An aspartate, set beside an arginine on a helix, lay at the centre of this site on a helix-turn-helix transcriptional regulator from Microbacterium. The binder was a 116-residue nanobody.

Target sequence: MTERIPRNPRAALVDQWPDTPTSDPAGEAVRRFVLNLRDALGDRSVRAVARDAGLDERTIRHVLAGSVWPDLLTVSRLERAVGVNLYPGAN

Starting nanobody: EVQLVESGGGLVQAGGSLRLSCAASGSISIKDRRGWYRQAPGKQRVVVASIFPDGNSLYSNSVKGRFTISRDNAKNTVYLQMNSLKPEDTAVYYCWLRSLSDESYWGQGTQVTVSS

Computed backbone of the complex, before any changes:
């Protein structure tokens, strides 16, 4: 069996994203990032957070949906916009 | 239906401590996400801390290292231990629950005032 990097964080969990843990470590890190981002958003719209972060709203929606891997720029801008460390550490 | 009742707020000197409690009742699960938000006068309500069912916790950068969230599933209660309090922590603190169906529920709020 040939192992490849998954195309997106939800590759094995489409219908359960982001509520169900995954065995893929990178996907699990992004899943936890998404859950943390949902908590940090509170009552704020994705559009409002995108404006504050200087990001395209569609980028944030794709990250929340698990359809793209967030890059470092996206992570950094979101964390500054919400005032929370969203990406899990190496624990 | 979910009901959340906060307690433990009050007036405290800078550098002091408070412990907030949030009892939950109704259609709740130990798998619900729980947490605390706060709202200072004239500002939007923002996350302070949240806790996953497995005990992993999220903290805003402004409280990290000073505040500790914990949960007691037997009492359906979540706590926020607030140490080294600063005047900037003055706010109404809201208990929060996100259900398995992704619905959010809020408590009535408890005032925390930190004087210099």
């Amino acid at each position: 069996m040939t192992e490849r990097i998954p195309r997106n964080p939800r590759a094995a969990l489409v219908d359960q994203w982001p509520d169900t843990p995954t065995s893929d470590p990178a996907g699990e890190a992004v899943r936890r990032f998404v859950l943390n981002l949902r908590d940090a958003l509170g009552d704020r719209s994705v559009r409002a957070v995108a404006r504050d972060a200087g990001l395209d709203e569609r980028t944030i929606r794709h990250v929340l949906a698990g359809s793209v891997w967030p890059d470092l720029l996206t992570v950094s801008r979101l964390e500054r916009a919400v005032g929370v460390n969203l990406y899990p550490g190496a624990n | 239906e979910v009901q959340l009742v906060e307690s433990g707020g009050g007036l405290v000197q800078a550098g002091g401590s408070l412990r907030l409690s949030c009892a939950a009742s109704g259609s709740i699960s130990i798998k619900d996400r729980r947490g605390w938000y706060r709202q200072a006068p004239g500002k939007q309500r923002v996350v302070v801390a949240s806790i996953f069912p497995d005990g992993n916790s999220l903290y805003s950068n402004s409280v990290k290292g000073r505040f500790t969230i914990s949960r007691d599933n037997a009492k359906n209660t979540v706590y926020l231990q607030m140490n080294s309090l600063k005047p900037e922590d003055t706010a109404v603190y809201y208990c929060w629950l996100r259900s398995l169906s992704d619905e959010s529920y809020w408590g009535q709020g408890t005032q925390v005032t930190v004087s210099s």

All structures and binding changes here were computed, not measured. Numbering is sequential along each chain and follows no antibody scheme.

That aspartate, target D39, began with a salt bridge to binder R33, a hydrogen bond to S50, a backbone hydrogen bond to Y37 and packing against W96. Next door, target R38 paired with binder D102. Binder V47 rested on target A40, F52 on L35, and L58 on N36 and V84, while binder N61 hydrogen-bonded to the backbone of target G83. Each design was made from the best one so far, called the parent.

## Design 1: position 59

Y59F left predicted binding about unchanged. Either ring at this CDR2 position only grazed target V84 and N85, so the hydroxyl apparently contributed little. The parent stayed.

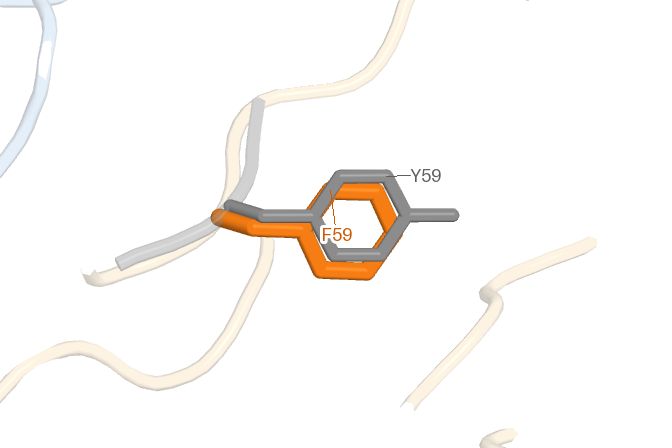
Y59F is shown with the old side chain gray and the new one orange; target residues, blue in close-ups, are too distant to appear. Throughout, dashed lines are the polar contacts of just the one model drawn; only those that persist from model to model count as bonds in the text.

## Design 2: three CDR2 swaps

S50H, L58E and Y59V brought a large predicted loss, and the nanobody could not be placed reliably. Histidine may have crowded target D39 where serine had fitted, and glutamate put a charge where leucine had covered target V84. No swap could be blamed individually.

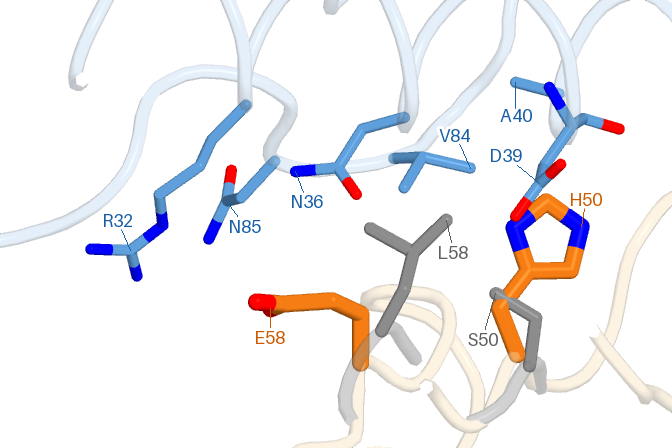
L58E and S50H are overlaid on the parent's pose near target N36, D39, A40 and V84.

## Design 3: positions 52, 98 and 102

With F52T, R98D and D102W, the design was expected to be a much weaker binder. Its pose was uncertain, but the swaps removed the acid paired with target R38, shrank the side chain against target L35, and reversed a CDR3 charge near an acidic surface. Any of these could have hurt.

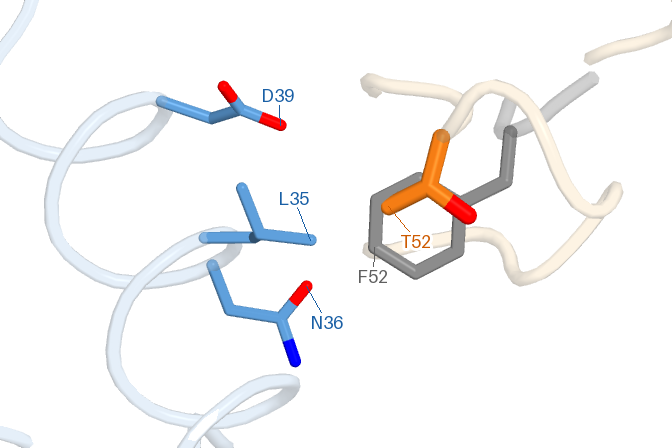
F52T is shown with target L35, N36 and D39.

## Design 4: positions 33, 50 and 59

R33N, S50R and Y59Q gave a steep predicted loss, with no dependable pose. Both polar partners of the target D39 side chain had been replaced, and an arginine at 50 apparently could not stand in for the one removed from CDR1.

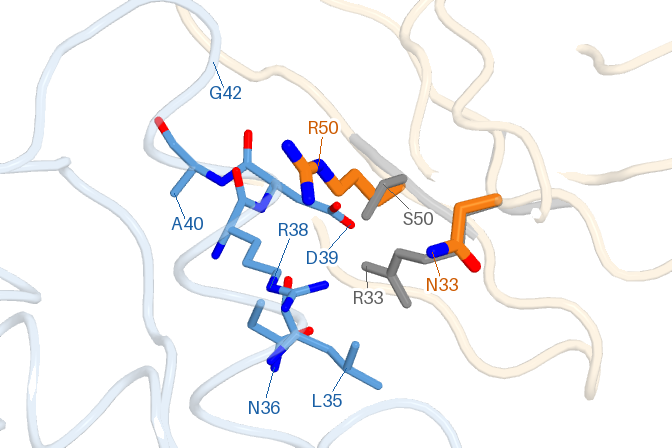
S50R and R33N are superimposed on the parent's pose around target N36, R38, D39 and A40.

## Design 5: positions 33, 59 and 102

R33Y, Y59T and D102Q made for a far weaker predicted binder. Neutral side chains could not keep the salt bridges to target D39 and R38, which may explain why no convincing pose emerged. The starting nanobody remained the parent.

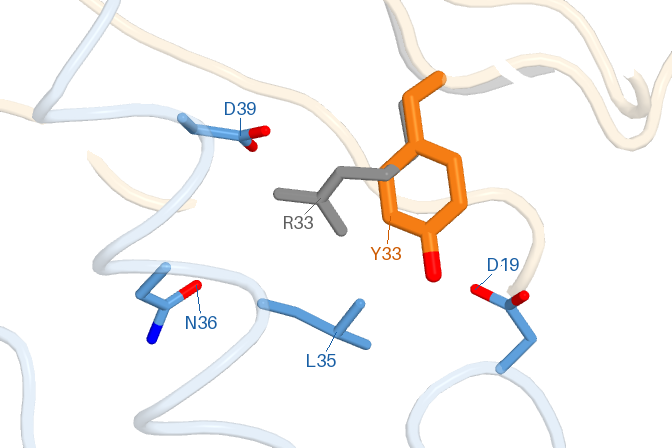
R33Y is laid onto the parent's pose with target D19, L35, N36 and D39.

## Design 6: three serines

S57T, S101K and S104N produced a predicted gain and were carried forward. None of the serines had held a steady contact, nor did T57 or K101. In CDR3, however, N104 hydrogen-bonded to target D43 and R98 settled against target R38. Closer engagement of that loop plausibly helped, though no swap was tested alone.

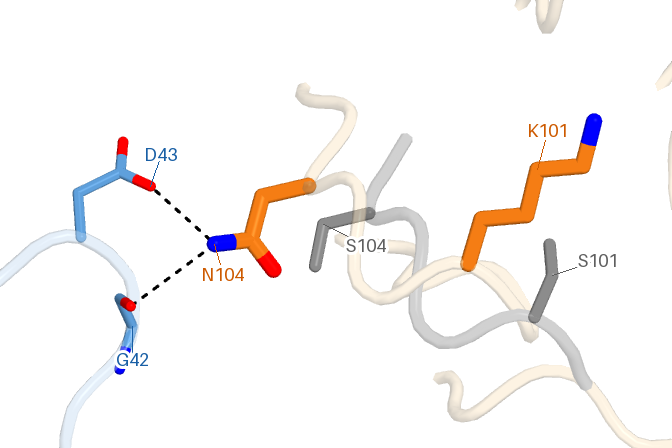
S104N and S101K are shown with target G42 and D43.

## Design 7: positions 52, 57, 101 and 104

F52Y, T57S, K101S and N104S led to a predicted loss and were dropped. Y52 added hydrogen bonds to target L35, N36 and D39. Meanwhile, binder positions 104 and 106 lost their hydrogen bonds to target D43, and R98 let go of target R38 and D39. Since the other swaps undid design 6, the tyrosine was not necessarily at fault.

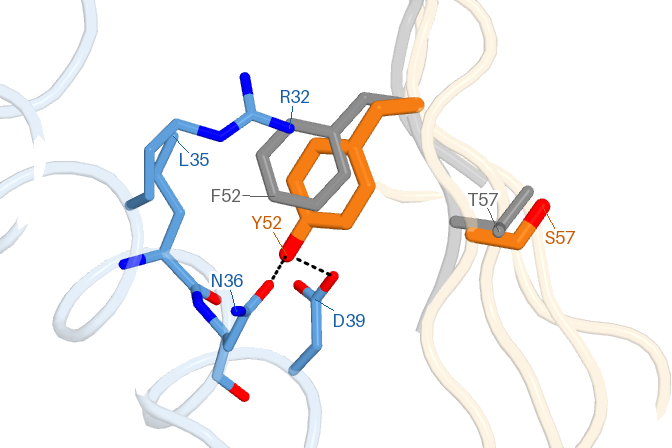
F52Y and T57S appear with target R32, L35, N36 and D39.

## Design 8: position 99

S99K made no real difference to predicted binding and was not kept. Neither CDR3 side chain steadily reached the target. Some contacts elsewhere lapsed, including the bond from binder N104 to target D43, suggesting that this bond was not essential.

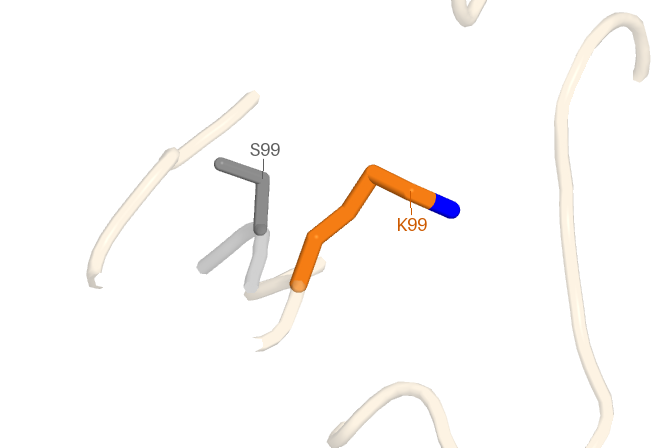
S99K is shown with no target residue close enough to draw.

## Design 9: position 53

P53E was expected to give a stronger binder, and this became the parent. Neither residue held a target contact, but binder N56 gained a hydrogen bond to target R32, W106 met target G42, and F52 left target R32 and L35. Removing proline may have let CDR2 rearrange, though the contacts gave no direct explanation.

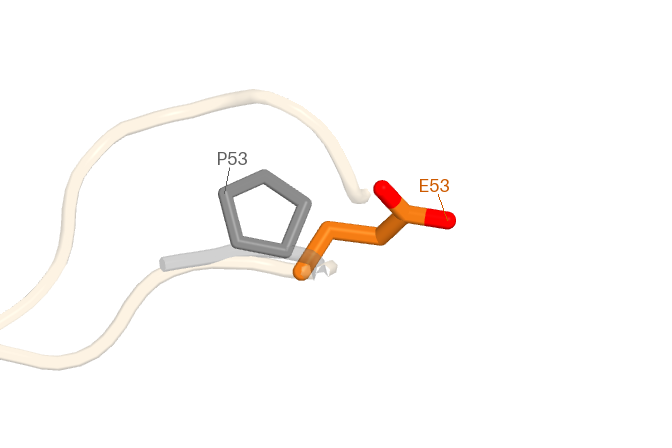
P53E is shown without any nearby target residue.

## Design 10: positions 56, 57, 102 and 104

N56D, T57A, D102G and N104S caused a large predicted loss. D56 turned a hydrogen bond with target R32 into a salt bridge, but G102 gave up the bridge to target R38, and S104 no longer reached target G42 or D43. The pose shifted too. The new CDR2 charge pair probably could not offset a loosened CDR3.

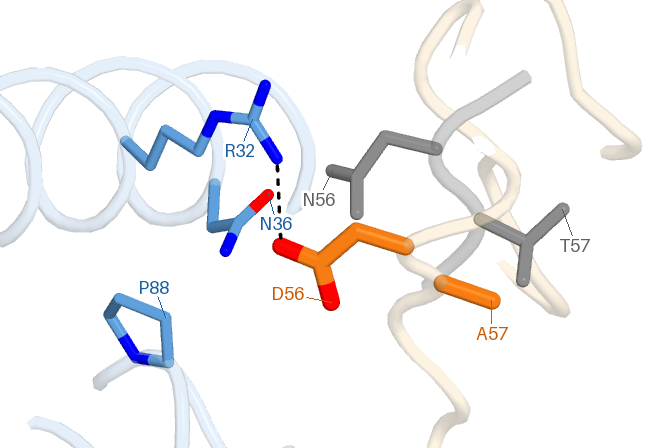
N56D and T57A appear with target R32, N36 and P88.

## Design 11: positions 52, 96, 100 and 104

F52G, W96S, L100D and N104Q yielded a predicted gain, and all four were kept. F52 had already left the interface, and D100 only brushed target D19. The tryptophan's packing against target D39 disappeared, while binder Y37 and V47 closed against that residue. Q104 lay against target G42 without the asparagine's hydrogen bonds. Shedding bulk may have let the framework sit closer, but the credit could not be divided.

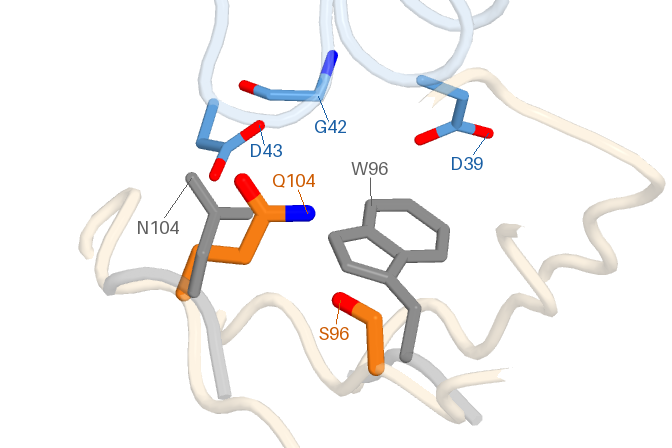
N104Q and W96S are shown with target D39, G42 and D43.

## Design 12: position 59 again

Y59I was predicted to be neutral, so the parent stood. Like tyrosine, isoleucine merely skimmed target V84. Binder V47 slipped off target D39 at no evident cost.

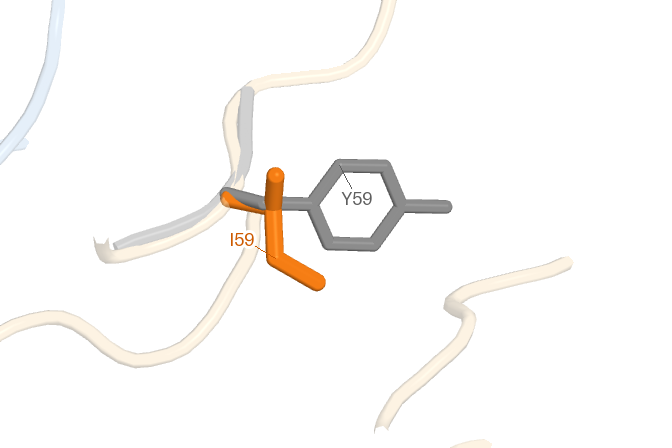
Y59I is shown with no target residue in drawing range.

## Design 13: positions 33, 50 and 98

After R33K, S50F and R98I, a much weaker binder was expected, and no reliable pose was found. Lysine kept the charge but lacked arginine's broad hydrogen-bonding group for target D39. Phenylalanine removed the hydroxyl serving that same aspartate, and isoleucine replaced a residue that had bonded to the backbone of target R38. These effects may have compounded.

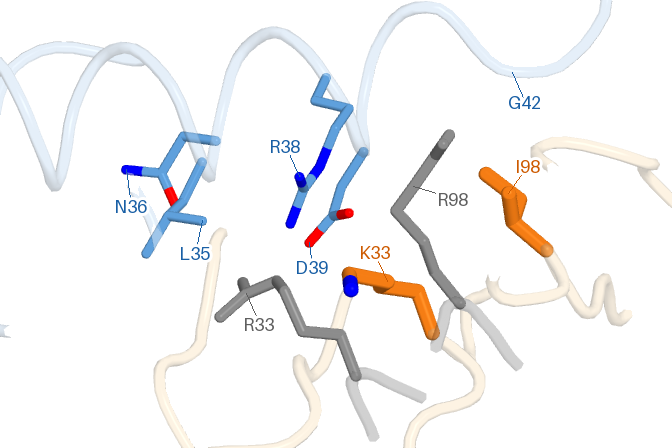
R33K and R98I appear with target L35, N36, R38, D39 and G42.

## Design 14: position 50

S50F alone gave a predicted loss and was discarded. The ring still touched target D39 but could not hydrogen-bond to it, and binder V47, L58 and N61 lost packing on target D39, V84 and G83, respectively. This pointed to a spot suited to a small hydrogen-bond donor. The greater loss in design 13 suggested that R33K, R98I or both had done further harm.

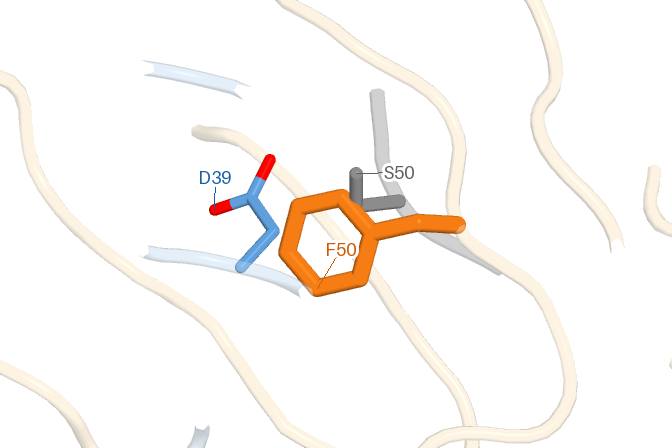
S50F is shown beside target D39.

## Design 15: position 54

With D54N, predicted binding stayed level, and the parent was retained. Neither residue at this CDR2 position had a lasting target contact, so the charge seemed to matter little.

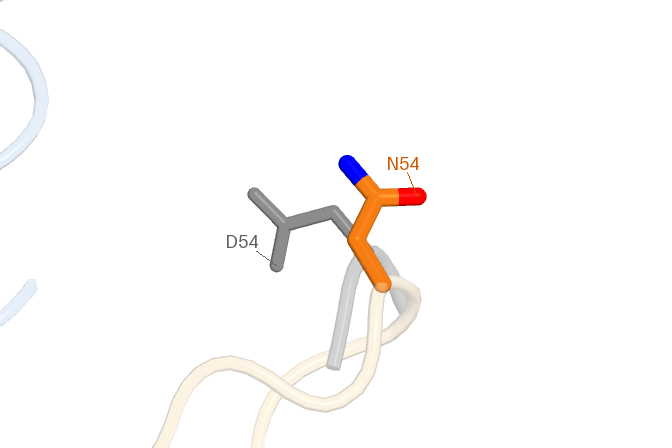
D54N is shown with no target residue near enough to include.

## Design 16: position 99 again

S99K, tried on the newer parent, brought neither a predicted gain nor a loss and was left out. The lysine again found no steady partner. Elsewhere, binder R98 bridged to target D39 and K101 made a backbone hydrogen bond with target D19, but D100 neared that same acid and Q104 left target G42. These shifts may have cancelled out.

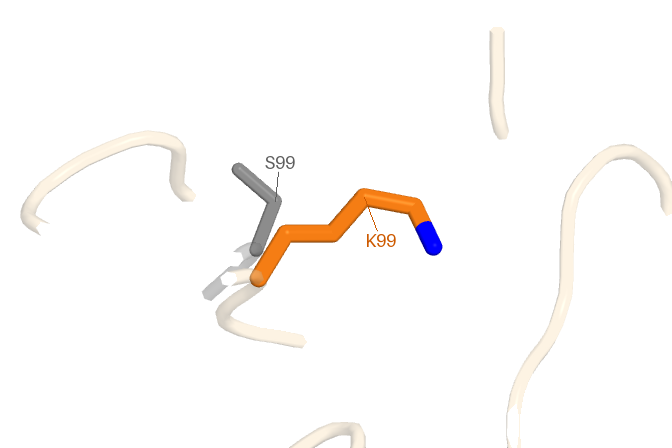
S99K appears without a neighbouring target residue.

## Design 17: position 100

D100K was expected to bind about as well as the parent and was not adopted. Both side chains hardly reached target D19, probably too little for the charge reversal to count.

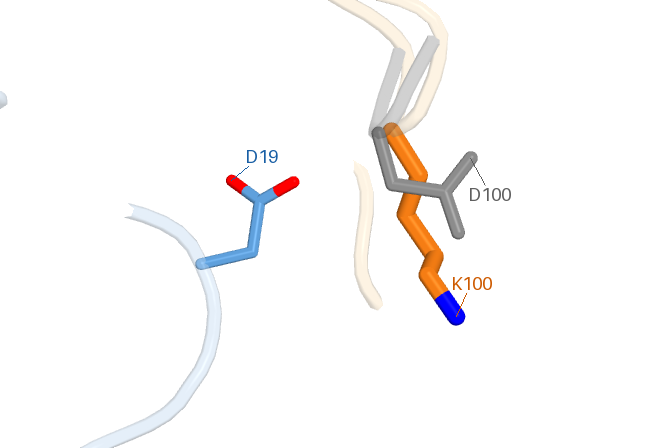
D100K is shown with target D19.

## The resulting nanobody

Design 11 was the best overall and was expected to be a far stronger binder than the start. It carried F52G, P53E, S57T, W96S, L100D, S101K and S104Q.

Final sequence: EVQLVESGGGLVQAGGSLRLSCAASGSISIKDRRGWYRQAPGKQRVVVASIGEDGNTLYSNSVKGRFTISRDNAKNTVYLQMNSLKPEDTAVYYCSLRSDKDEQYWGQGTQVTVSS

Its interface was modelled with confidence and included further framework contacts: binder R45 formed a salt bridge with target D43, W106 lay against that residue, and Q44 met target R44.

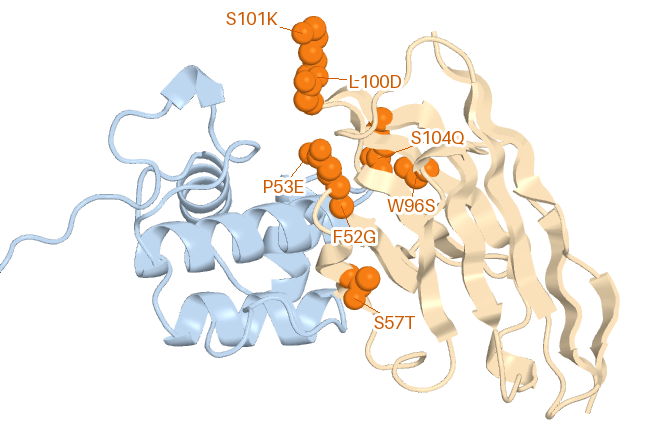
The final complex is shown with the target pale blue, the binder pale orange and side chains that differ from the start as orange spheres.

The predictions favored a binder that met target D39 with arginine at 33 and a small hydrogen-bond donor, serine, at 50, and met target R38 with an acid at 102. Of these, only position 50 was tested alone. Around that core, binder Y37, V47 and L58 supplied aromatic or aliphatic packing, while N61 and R98 bonded to the target backbone.

Predicted gains left the core intact. They came from replacing proline 53 with glutamate, and from combinations that put an amide at 104 near target G42 and D43 or small residues at 52 and 96. Single swaps at 54, 59, 99 and 100 changed little. The things to avoid were bulk at 50 and combinations that removed R33 or D102, even when they offered a new salt bridge elsewhere.